# Mutating a minibinder against diaminopimelate epimerase

Target, diaminopimelate epimerase from Synergistota: MLEFTKIQGNGNDFIVIDNREGSMTSPDLSRLAASICERRQSVGADGLLVVEMSERENFTMRLFNNDGSEGEMCGNGARCIARYAWEKKIAGEKMSFETLAGPIHGVVTAPFVELDMGETNLSQGFWGQSLKVEGETFPFVYLVVGVPHCVLFVDNLEDFSHDSLRDIGRTVRYDTHRFPKGTNVNFVQRSGERTLKVVTYERGVEDLTLSCGTGSTASAIAASIVWEMAAPIQVQNPGGDNWVTVSFNETRSICKTYLTGKTVMIAEGRLYDEALPKDIE

Starting binder: SYLEEVRRVKFRATRTGKIVTLQVLQTESGFKLFQIGLSEDDDEDRAEYFFFATQDAELFEKLLREEIPELSEEDVEKIMKEVKEALSQ

Predicted structure:
């Protein structure tokens, strides 16, 4: 039998297992993810998170998507595995862990996890522009928070259907004339003094998502500049909230950000051998 | 309320011949923001953009030279005249 914990962050759910003893190989983990993440047939999840030993950091995070492919990193997953590691006494409240995308630093204050989002070079973006798409005109900004993000400002998100936002997002995402490497698309409404409503069309997923950590961060940076919105900025995503701190260097050419989000410990248990791939039993 | 464009200046760079567009943008509180576009023609979608939120003219000029080293001294002087005027308001 295999022990597991189910955790979600902003609607992105994961099965988490401890492989620090190294008994499962990468092919084992890939098959495991494809099996136990299958909804209705098994536990069900968007992916499998695996804790492994690290010589350099507190532990190694591995992510397997529900199709068995190994991913490099996911902000919702990073918060979930940090929460897991703290709850299981694998790491302290302040921790660091290796990923295929590099080391990540986090702080757990249950049920919340804060991630260090690094630095954003503001001079590399462009601001004060408008985009005309499908009969709509959006003021927008573009900036790179790890990956390209376009932030489209809307007065009221409720004026747009889910399908309309997806269609607009797809069009902007593939506008390689303006965005040679493509872009994530964030529809951003100011909903309070320090509050945003955000819906993101995520490059790679190719659909609207329940949340996007770098999208929340990009939206908060944009709001901090365009509206001089004070941090912490609350970003309301369909799947849950994030809180973003934004601080600027002396020349205001670089900003430093931290992203906080809630985690929910859903359940833990043991998988029966009949529910596991044959060669993992 | 989004950013207000309060000034736009366009000229050809003396060294490269590119079109230089300086936009002075302003928040509701009057905070000044600067964007410089470099392009071969008037196609804003193909322009290379540089953004500056620096409120100090000396630091701005330093960043300008670091970020856009292809600008001639004449180009920099034109830009800095507009930047200093905007920051004084």
């Amino acid at each position: 039998m295999l022990e597991f914990t189910k955790i979600q962050g902003n609607g992105n759910d994961f099965i988490v297992i401890d492989n620090r003893e190294g008994s499962m190989t990468s092919p084992d983990l890939s098959r495991l993810a494809a099996s136990i993440c299958e909804r209705r047939q098994s536990v069900g999840a968007d992916g499998l998170l695996v804790v492994e030993m690290s010589e350099r950091e507190n532990f190694t995070m591995r992510l397997f998507n529900n199709d068995g492919s190994e991913g490099e990193m996911c902000g919702n997953g990073a918060r979930c595995i940090a929460r897991y590691a703290w709850e299981k006494k694998i790491a302290g409240e302040k921790m660091s862990f290796e990923t295929l995308a590099g080391p990540i630093h986090g702080v757990v204050t249950a049920p919340f996890v804060e991630l260090d989002m690094g630095e954003t070079n503001l001079s590399q973006g462009f601001w004060g522009q408008s985009l005309k798409v499908e009969g709509e005109t959006f003021p927008f900004v573009y900036l790179v928070v790890g990956v390209p993000h376009c932030v489209l400002f809307v007065d009221n998100l409720e004026d747009f259907s889910h399908d309309s936002l997806r269609d607009i997002g797809r069009t902007v995402r593939y506008d390689t004339h303006r965005f040679p490497k493509g872009t994530n698309v964030n529809f951003v409404q100011r909903s309070g003094e320090r509050t945003l409503k955000v819906v993101t069309y995520e490059r790679g997923v190719e659909d609207l998502t329940l949340s996007c950590g770098t999208g929340s961060t990009a939206s908060a940076i944009a709001a901090s500049i365009v509206w001089e919105m004070a941090a912490p900025i609350q970003v309301q995503n369909p799947g849950g909230d994030n809180w973003v701190t934004v601080s600027f260097n002396e020349t205001r050419s670089i900003c430093k950000t931290y992203l906080t989000g809630k985690t929910v410990m859903i359940a833990e248990g043991r998988l029966y051998d009949e529910a596991l791939p044959k060669d993992i039993e | 309320s989004y950013l207000e464009e309060v000034r736009r200046v366009k000229f050809r760079a003396t060294r490269t011949g590119k079109i230089v567009t300086l936009q002075v943008l302003q928040t509701e509180s009057g905070f000044k923001l600067f964007q410089i576009g470099l392009s071969e023609d008037d196609d804003e979608d193909r322009a290379e953009y540089f953004f500056f939120a620096t409120q100090d003219a000396e630091l701005f000029e330093k960043l300008l030279r670091e970020e856009i080293p292809e600008l001639s001294e004449e180009d920099v002087e034109k830009i800095m005249k507009e930047v200093k005027e905007a920051l004084s308001q």

All structures and binding outcomes here are computed predictions, not measurements.

## Design 1

Binder Leu33 rests against target Ile225, and binder Phe51 against target Leu122, Trp127 and Ile225. What do the mutations Leu33Tyr and Phe51Leu do?

Result: Predicted affinity is lower, so the starting binder remains the working design. Tyr33 keeps its Ile225 contact and hydrogen-bonds to target Arg252, but Leu51 retains only Trp127. Leucine may be too small to span this hydrophobic patch.

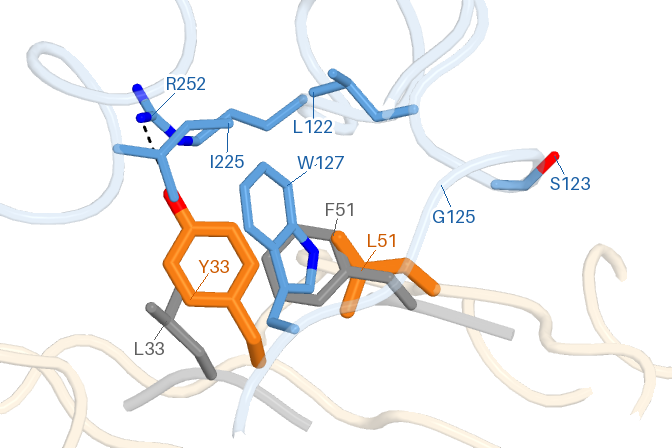
Phe51Leu and Leu33Tyr, with old side chains in gray and new in orange, beside target Leu122, Trp127, Ile225 and Arg252 in blue. Only one of the repeated predictions is pictured each time, with dashes for its possible hydrogen bonds; only those that persist from model to model count as bonds in the text.

## Design 2

Phe31, in the binder's third strand, touches target Arg252, while Leu63, in its helix, touches target Thr251 and Ser253. How do Phe31Arg and Leu63Glu fare?

Result: The pair gives higher predicted affinity and is carried forward. Arg31 reaches target Glu228, and Glu63 hydrogen-bonds to Ser253. Polar side chains plausibly suit these polar neighbors, although Arg31 sits near the like charge of Arg252.

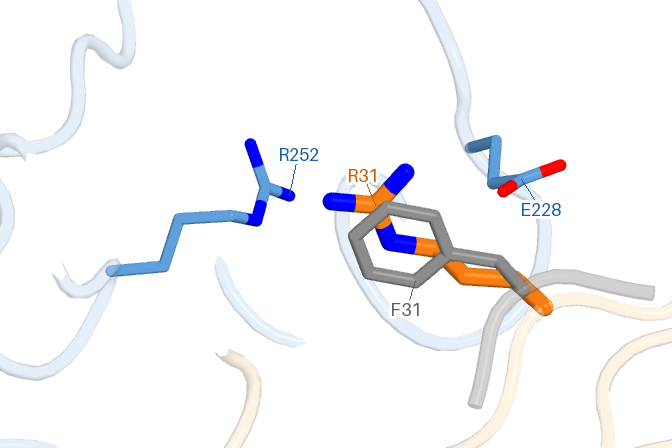
Phe31Arg with target Glu228 and Arg252.

## Design 3

Binder Leu3 lies against target Val226, and binder Thr27 grazes target Ile225, Val226 and Glu228. What follows from Leu3Ala and Thr27Val?

Result: Predicted affinity is much lower, and both mutations are dropped. Val27 meets Val226, but Ala3 has no steady contact. Losing either leucine's reach or threonine's hydroxyl could be responsible.

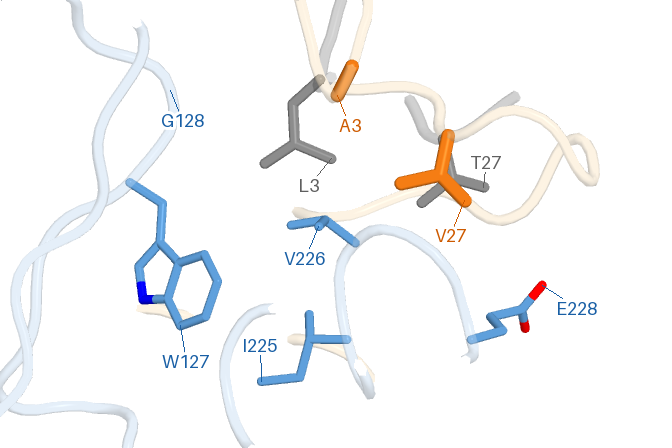
Thr27Val and Leu3Ala near target Ile225, Val226 and Glu228.

## Design 4

In the binder's second strand, Val20 has no steady target contact and Gln23 only brushes target Gly128. What happens with Val20Ile and Gln23Asn?

Result: With higher predicted affinity, this becomes the working design. Neither new residue holds a target contact, so there is no direct explanation. Elsewhere, binder Thr27 gains a hydrogen bond to target Glu228, and binder Leu33 settles against target Ile225.

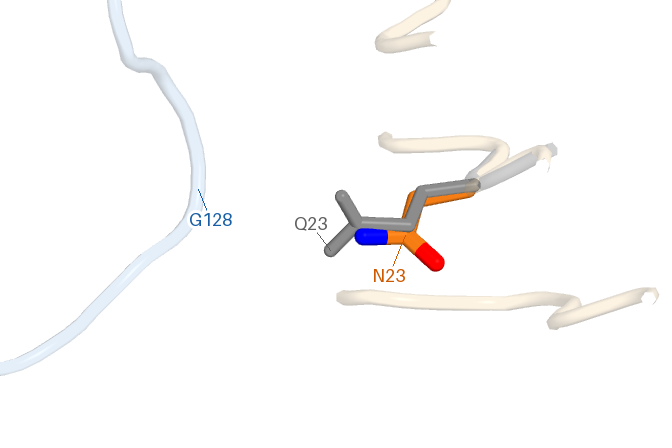
Gln23Asn beside target Gly128.

## Design 5

Binder Thr27 now hydrogen-bonds to target Glu228, and Ala53, in a binder loop, skims target Thr251 and Arg252. What is the effect of Thr27Tyr and Ala53Tyr?

Result: Predicted affinity is far lower, and the working design stands. The binder cannot be placed reliably, so its contacts are unknown. One or both rings may be too bulky for their sites.

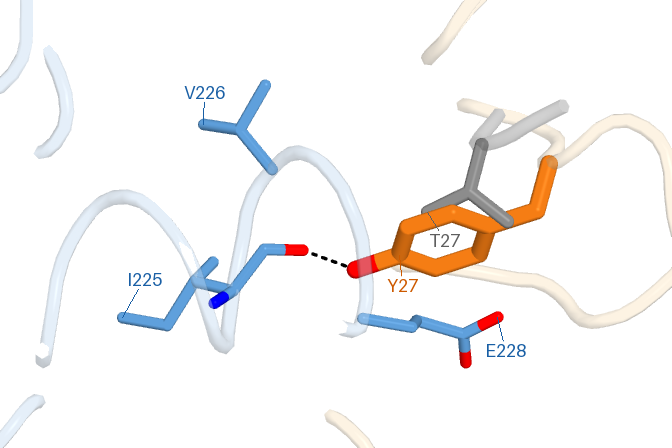
Thr27Tyr with target Ile225, Val226 and Glu228.

## Design 6

Binder Asn23 has no steady contact, while Gln35, in the adjacent strand, hydrogen-bonds to the target backbone at Gly125 and Trp127. How do Asn23Gln and Gln35Ser compare?

Result: Predicted affinity is higher, and both mutations are kept. The restored Gln23 bonds to the backbone of target Gly128, while Ser35 hardly reaches Trp127. Binder Tyr49 gains a backbone-to-backbone hydrogen bond with Gly125, suggesting that the small serine lets the two main chains approach.

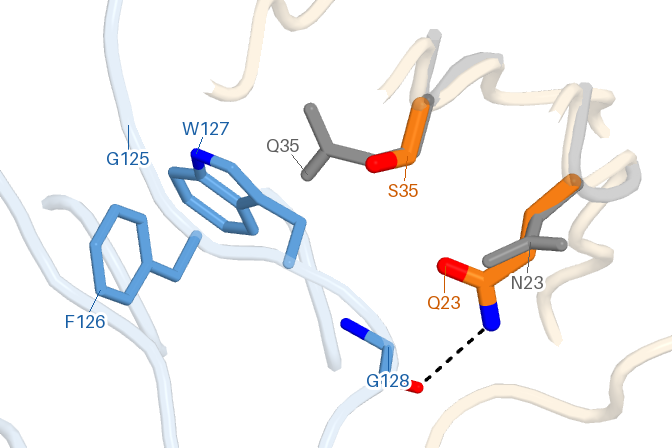
Gln35Ser and Asn23Gln along target Gly125 to Gly128.

## Design 7

In the binder's fourth strand, Glu48 brushes target Gln124 and Phe50 lies against it. What do Glu48Tyr and Phe50Gln change?

Result: Much lower predicted affinity rules the pair out. Tyr48 finds no steady partner, Gln50 only grazes target Ser123 and Gln124, and binder Tyr49 loses its backbone bond to target Gly125. The Phe50 ring may help seat this strand along the target loop.

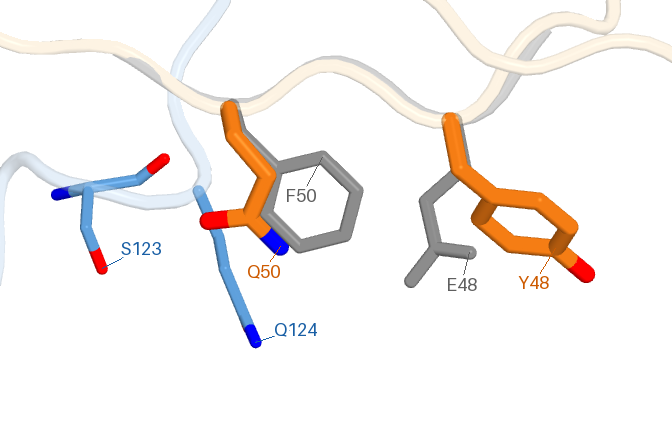
Phe50Gln and Glu48Tyr beside target Ser123 and Gln124.

## Design 8

Binder Arg46 touches target His177. Binder Phe51 covers target Leu122, Trp127 and Ile225 and shares a backbone hydrogen bond with target Ser123. What comes of Arg46His and Phe51Ile?

Result: Predicted affinity is far lower, and neither is kept. No dependable arrangement of the complex emerges. A short, branched isoleucine may fit the hydrophobic patch poorly, though His46 could also contribute.

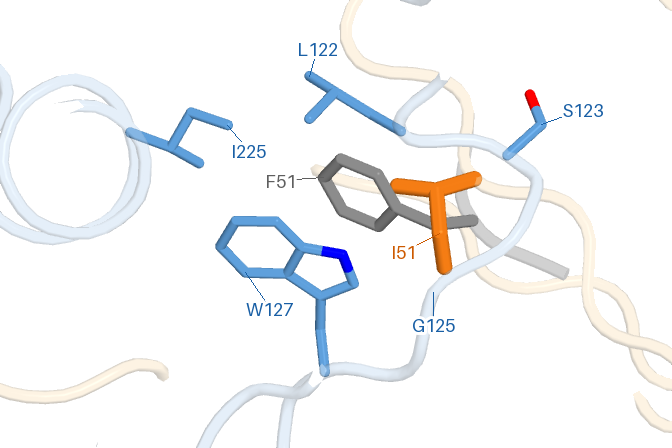
Phe51Ile with target Leu122, Ser123, Trp127 and Ile225.

## Design 9

Binder Ser1 bonds through its backbone to target Trp227, and binder Phe51 still covers its hydrophobic patch. How does the design respond to Ser1Met and Phe51Leu?

Result: Its predicted affinity is much lower, leaving the working design unchanged. Both backbone bonds survive, but Leu51 loses target Leu122 and Ile225 while keeping Trp127. The same loss appears in design 1, which suggests that the ring matters, though Phe51 is never mutated alone.

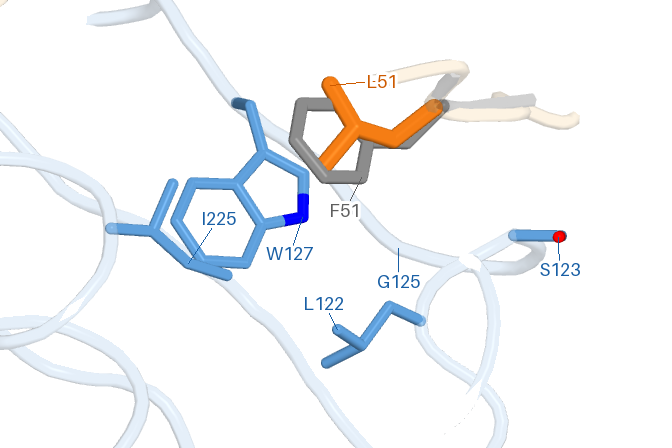
Phe51Leu with target Leu122, Trp127 and Ile225.

## Design 10

Binder Gln23 bonds to the backbone of target Gly128, and binder Ala53 touches target Arg252. Where do Gln23Arg and Ala53Pro lead?

Result: Predicted affinity is about the same, so the working design stays. Arg23 preserves the Gly128 bond and Pro53 adds contact with target Ser253, while binder Tyr49 loses its backbone bond. Gains and losses may cancel.

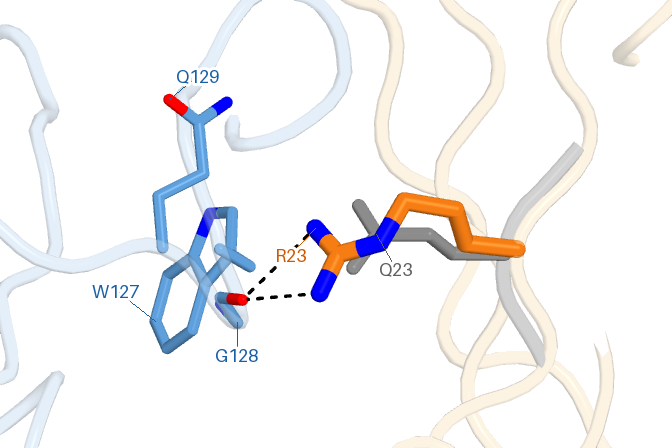
Gln23Arg near target Trp127, Gly128 and Gln129.

## Design 11

Arg46, in a binder loop, rests on target His177, and Leu59, in the binder's helix, on target Glu250 and Thr251. What do Arg46Phe and Leu59Tyr bring?

Result: They bring far lower predicted affinity and are discarded. Phe46 still meets His177, but Tyr59 keeps only Thr251. Binder Leu33 loses target Ile225 and binder Tyr49 loses its backbone bond, so the new rings may shift how the binder sits.

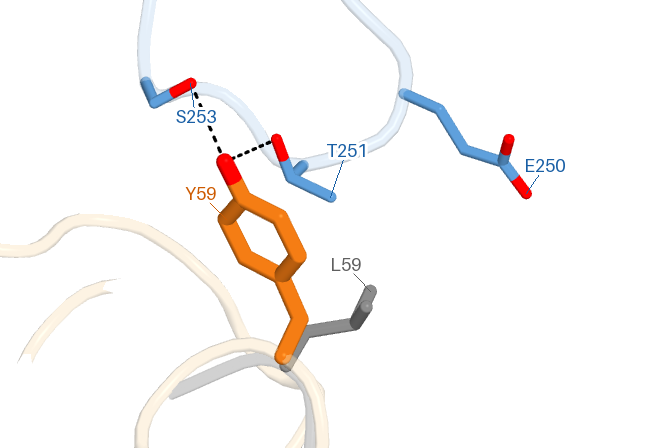
Leu59Tyr with target Glu250, Thr251 and Ser253.

## Design 12

Binder Asp45 forms a salt bridge with target Arg178, and binder Glu63 hydrogen-bonds to target Thr251 and Ser253. What happens with Asp45Pro and Glu63Arg?

Result: Predicted affinity is lower, so both acidic residues stay. Pro45 touches target His177 and Arg178 but cannot form a salt bridge. Arg63 still touches Ser253, yet trades the glutamate's hydrogen bonds for one to target Ser123. Either loss could explain the decline.

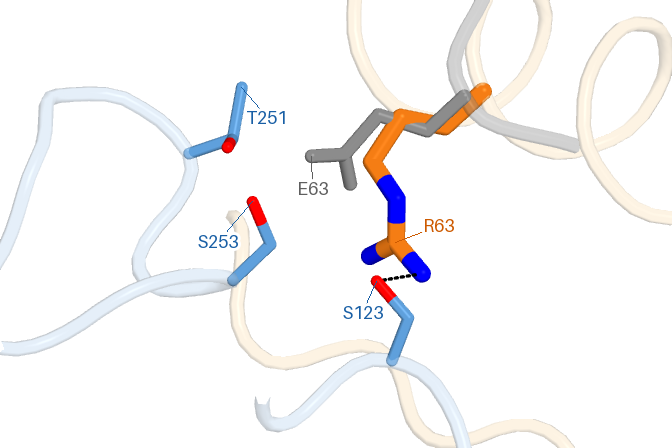
Glu63Arg with target Ser123, Thr251 and Ser253.

## Design 13

Ala13, in the binder's first strand, has no steady target contact, and binder Ser35 just reaches target Trp127. How do Ala13Ser and Ser35Gln fare?

Result: The pair has lower predicted affinity and is set aside. Ser13 holds no contact, while Gln35 lies against target Phe126 and Trp127 and bonds to the latter's backbone. However, binder Gln23 and Tyr49 lose the hydrogen bonds gained in design 6. The longer side chain probably makes its own contacts at its neighbors' expense.

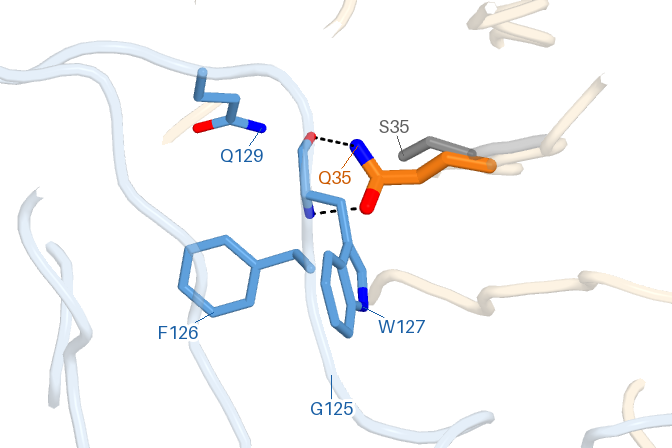
Ser35Gln beside target Gly125, Phe126, Trp127 and Gln129.

## Design 14

Binder Leu25 sits against target Trp127 and Gly128, and binder Tyr49 against target Phe126 and Gln129. What follows from Leu25Thr and Tyr49Ile?

Result: Predicted affinity is much lower, and the working design is retained. The binder's placement is too uncertain to read contacts. Both mutations shrink side chains facing the target's aromatic loop, which may remove needed packing.

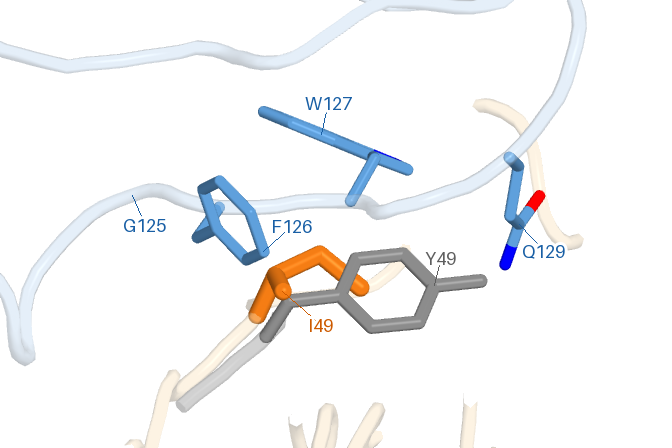
Tyr49Ile near target Gly125, Phe126, Trp127 and Gln129.

## Design 15

Ser29, in a binder loop, hydrogen-bonds to target Glu228, while binder Leu25 meets target Trp127 and Gly128. What if Leu25Thr is paired with Ser29Tyr?

Result: Again predicted affinity is far lower, and both are dropped. No reliable binding position is found. Leu25Thr is the common suspect in this design and the previous one, but a bulky Tyr29 might be disruptive by itself.

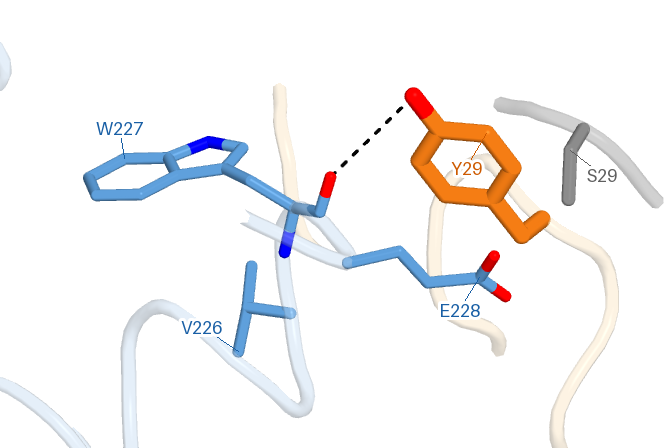
Ser29Tyr with target Val226, Trp227 and Glu228.

## Design 16

Binder Leu33 contacts target Ile225, and binder Phe50 contacts target Gln124. What is the effect of Leu33Arg and Phe50Met?

Result: Predicted affinity is much lower, so neither is adopted. Arg33 bonds to the Ile225 backbone but brings positive charge near target Arg252, and Met50 only skims target Ser123. Lost packing and charge repulsion are both plausible causes.

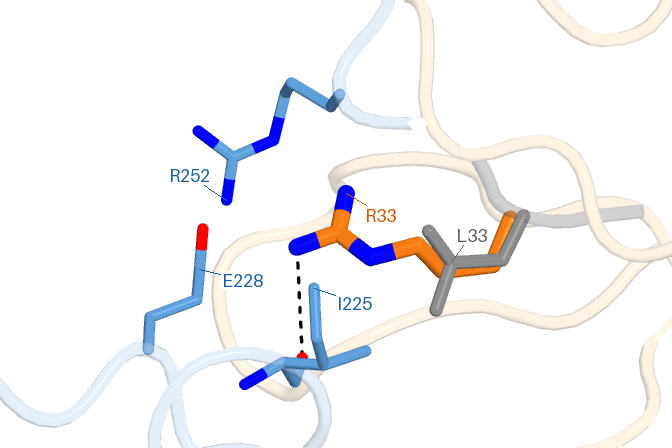
Leu33Arg with target Ile225, Glu228 and Arg252.

## What the predictions favor

Design 6 is the best overall: SYLEEVRRVKFRATRTGKIITLQVLQTESGRKLFSIGLSEDDDEDRAEYFFFATQDAELFEKELREEIPELSEEDVEKIMKEVKEALSQ

It carries Val20Ile, Phe31Arg, Gln35Ser and Leu63Glu. Its predicted affinity is much higher than the starting binder's, and its interface is modelled with confidence.

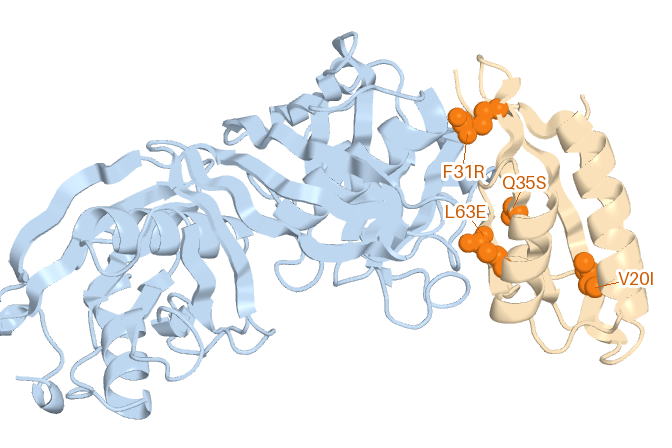
The final complex, with the target in pale blue, the binder in pale orange and side chains that differ from the start as orange spheres.

Because mutations come in pairs, preferences at single positions are inferences. The predictions favor a hydrophobic center: binder Phe51 across target Leu122, Trp127 and Ile225, flanked by binder Leu25 and Leu33. They also favor aromatic binder residues Tyr49 and Phe50, in a strand that bonds to the backbone of target Ser123 and Gly125. A small serine at binder position 35 appears to leave room for this pairing, while glutamine or arginine at 23 reaches target Gly128.

Around that center, binder Tyr2 and Leu3 cover target Val226, and binder Leu59 meets target Glu250 and Thr251. Polar partners suit much of the remaining rim: binder Thr27, Ser29 and Arg31 for target Glu228, binder Asp45 for target Arg178, and binder Glu63 for target Thr251 and Ser253.

The predictions disfavor designs that shrink binder residue 3, 25, 49, 50 or 51, add rings at 27, 29, 46, 53 or 59, put positive charge at 33, or give up the acidic pair at 45 and 63.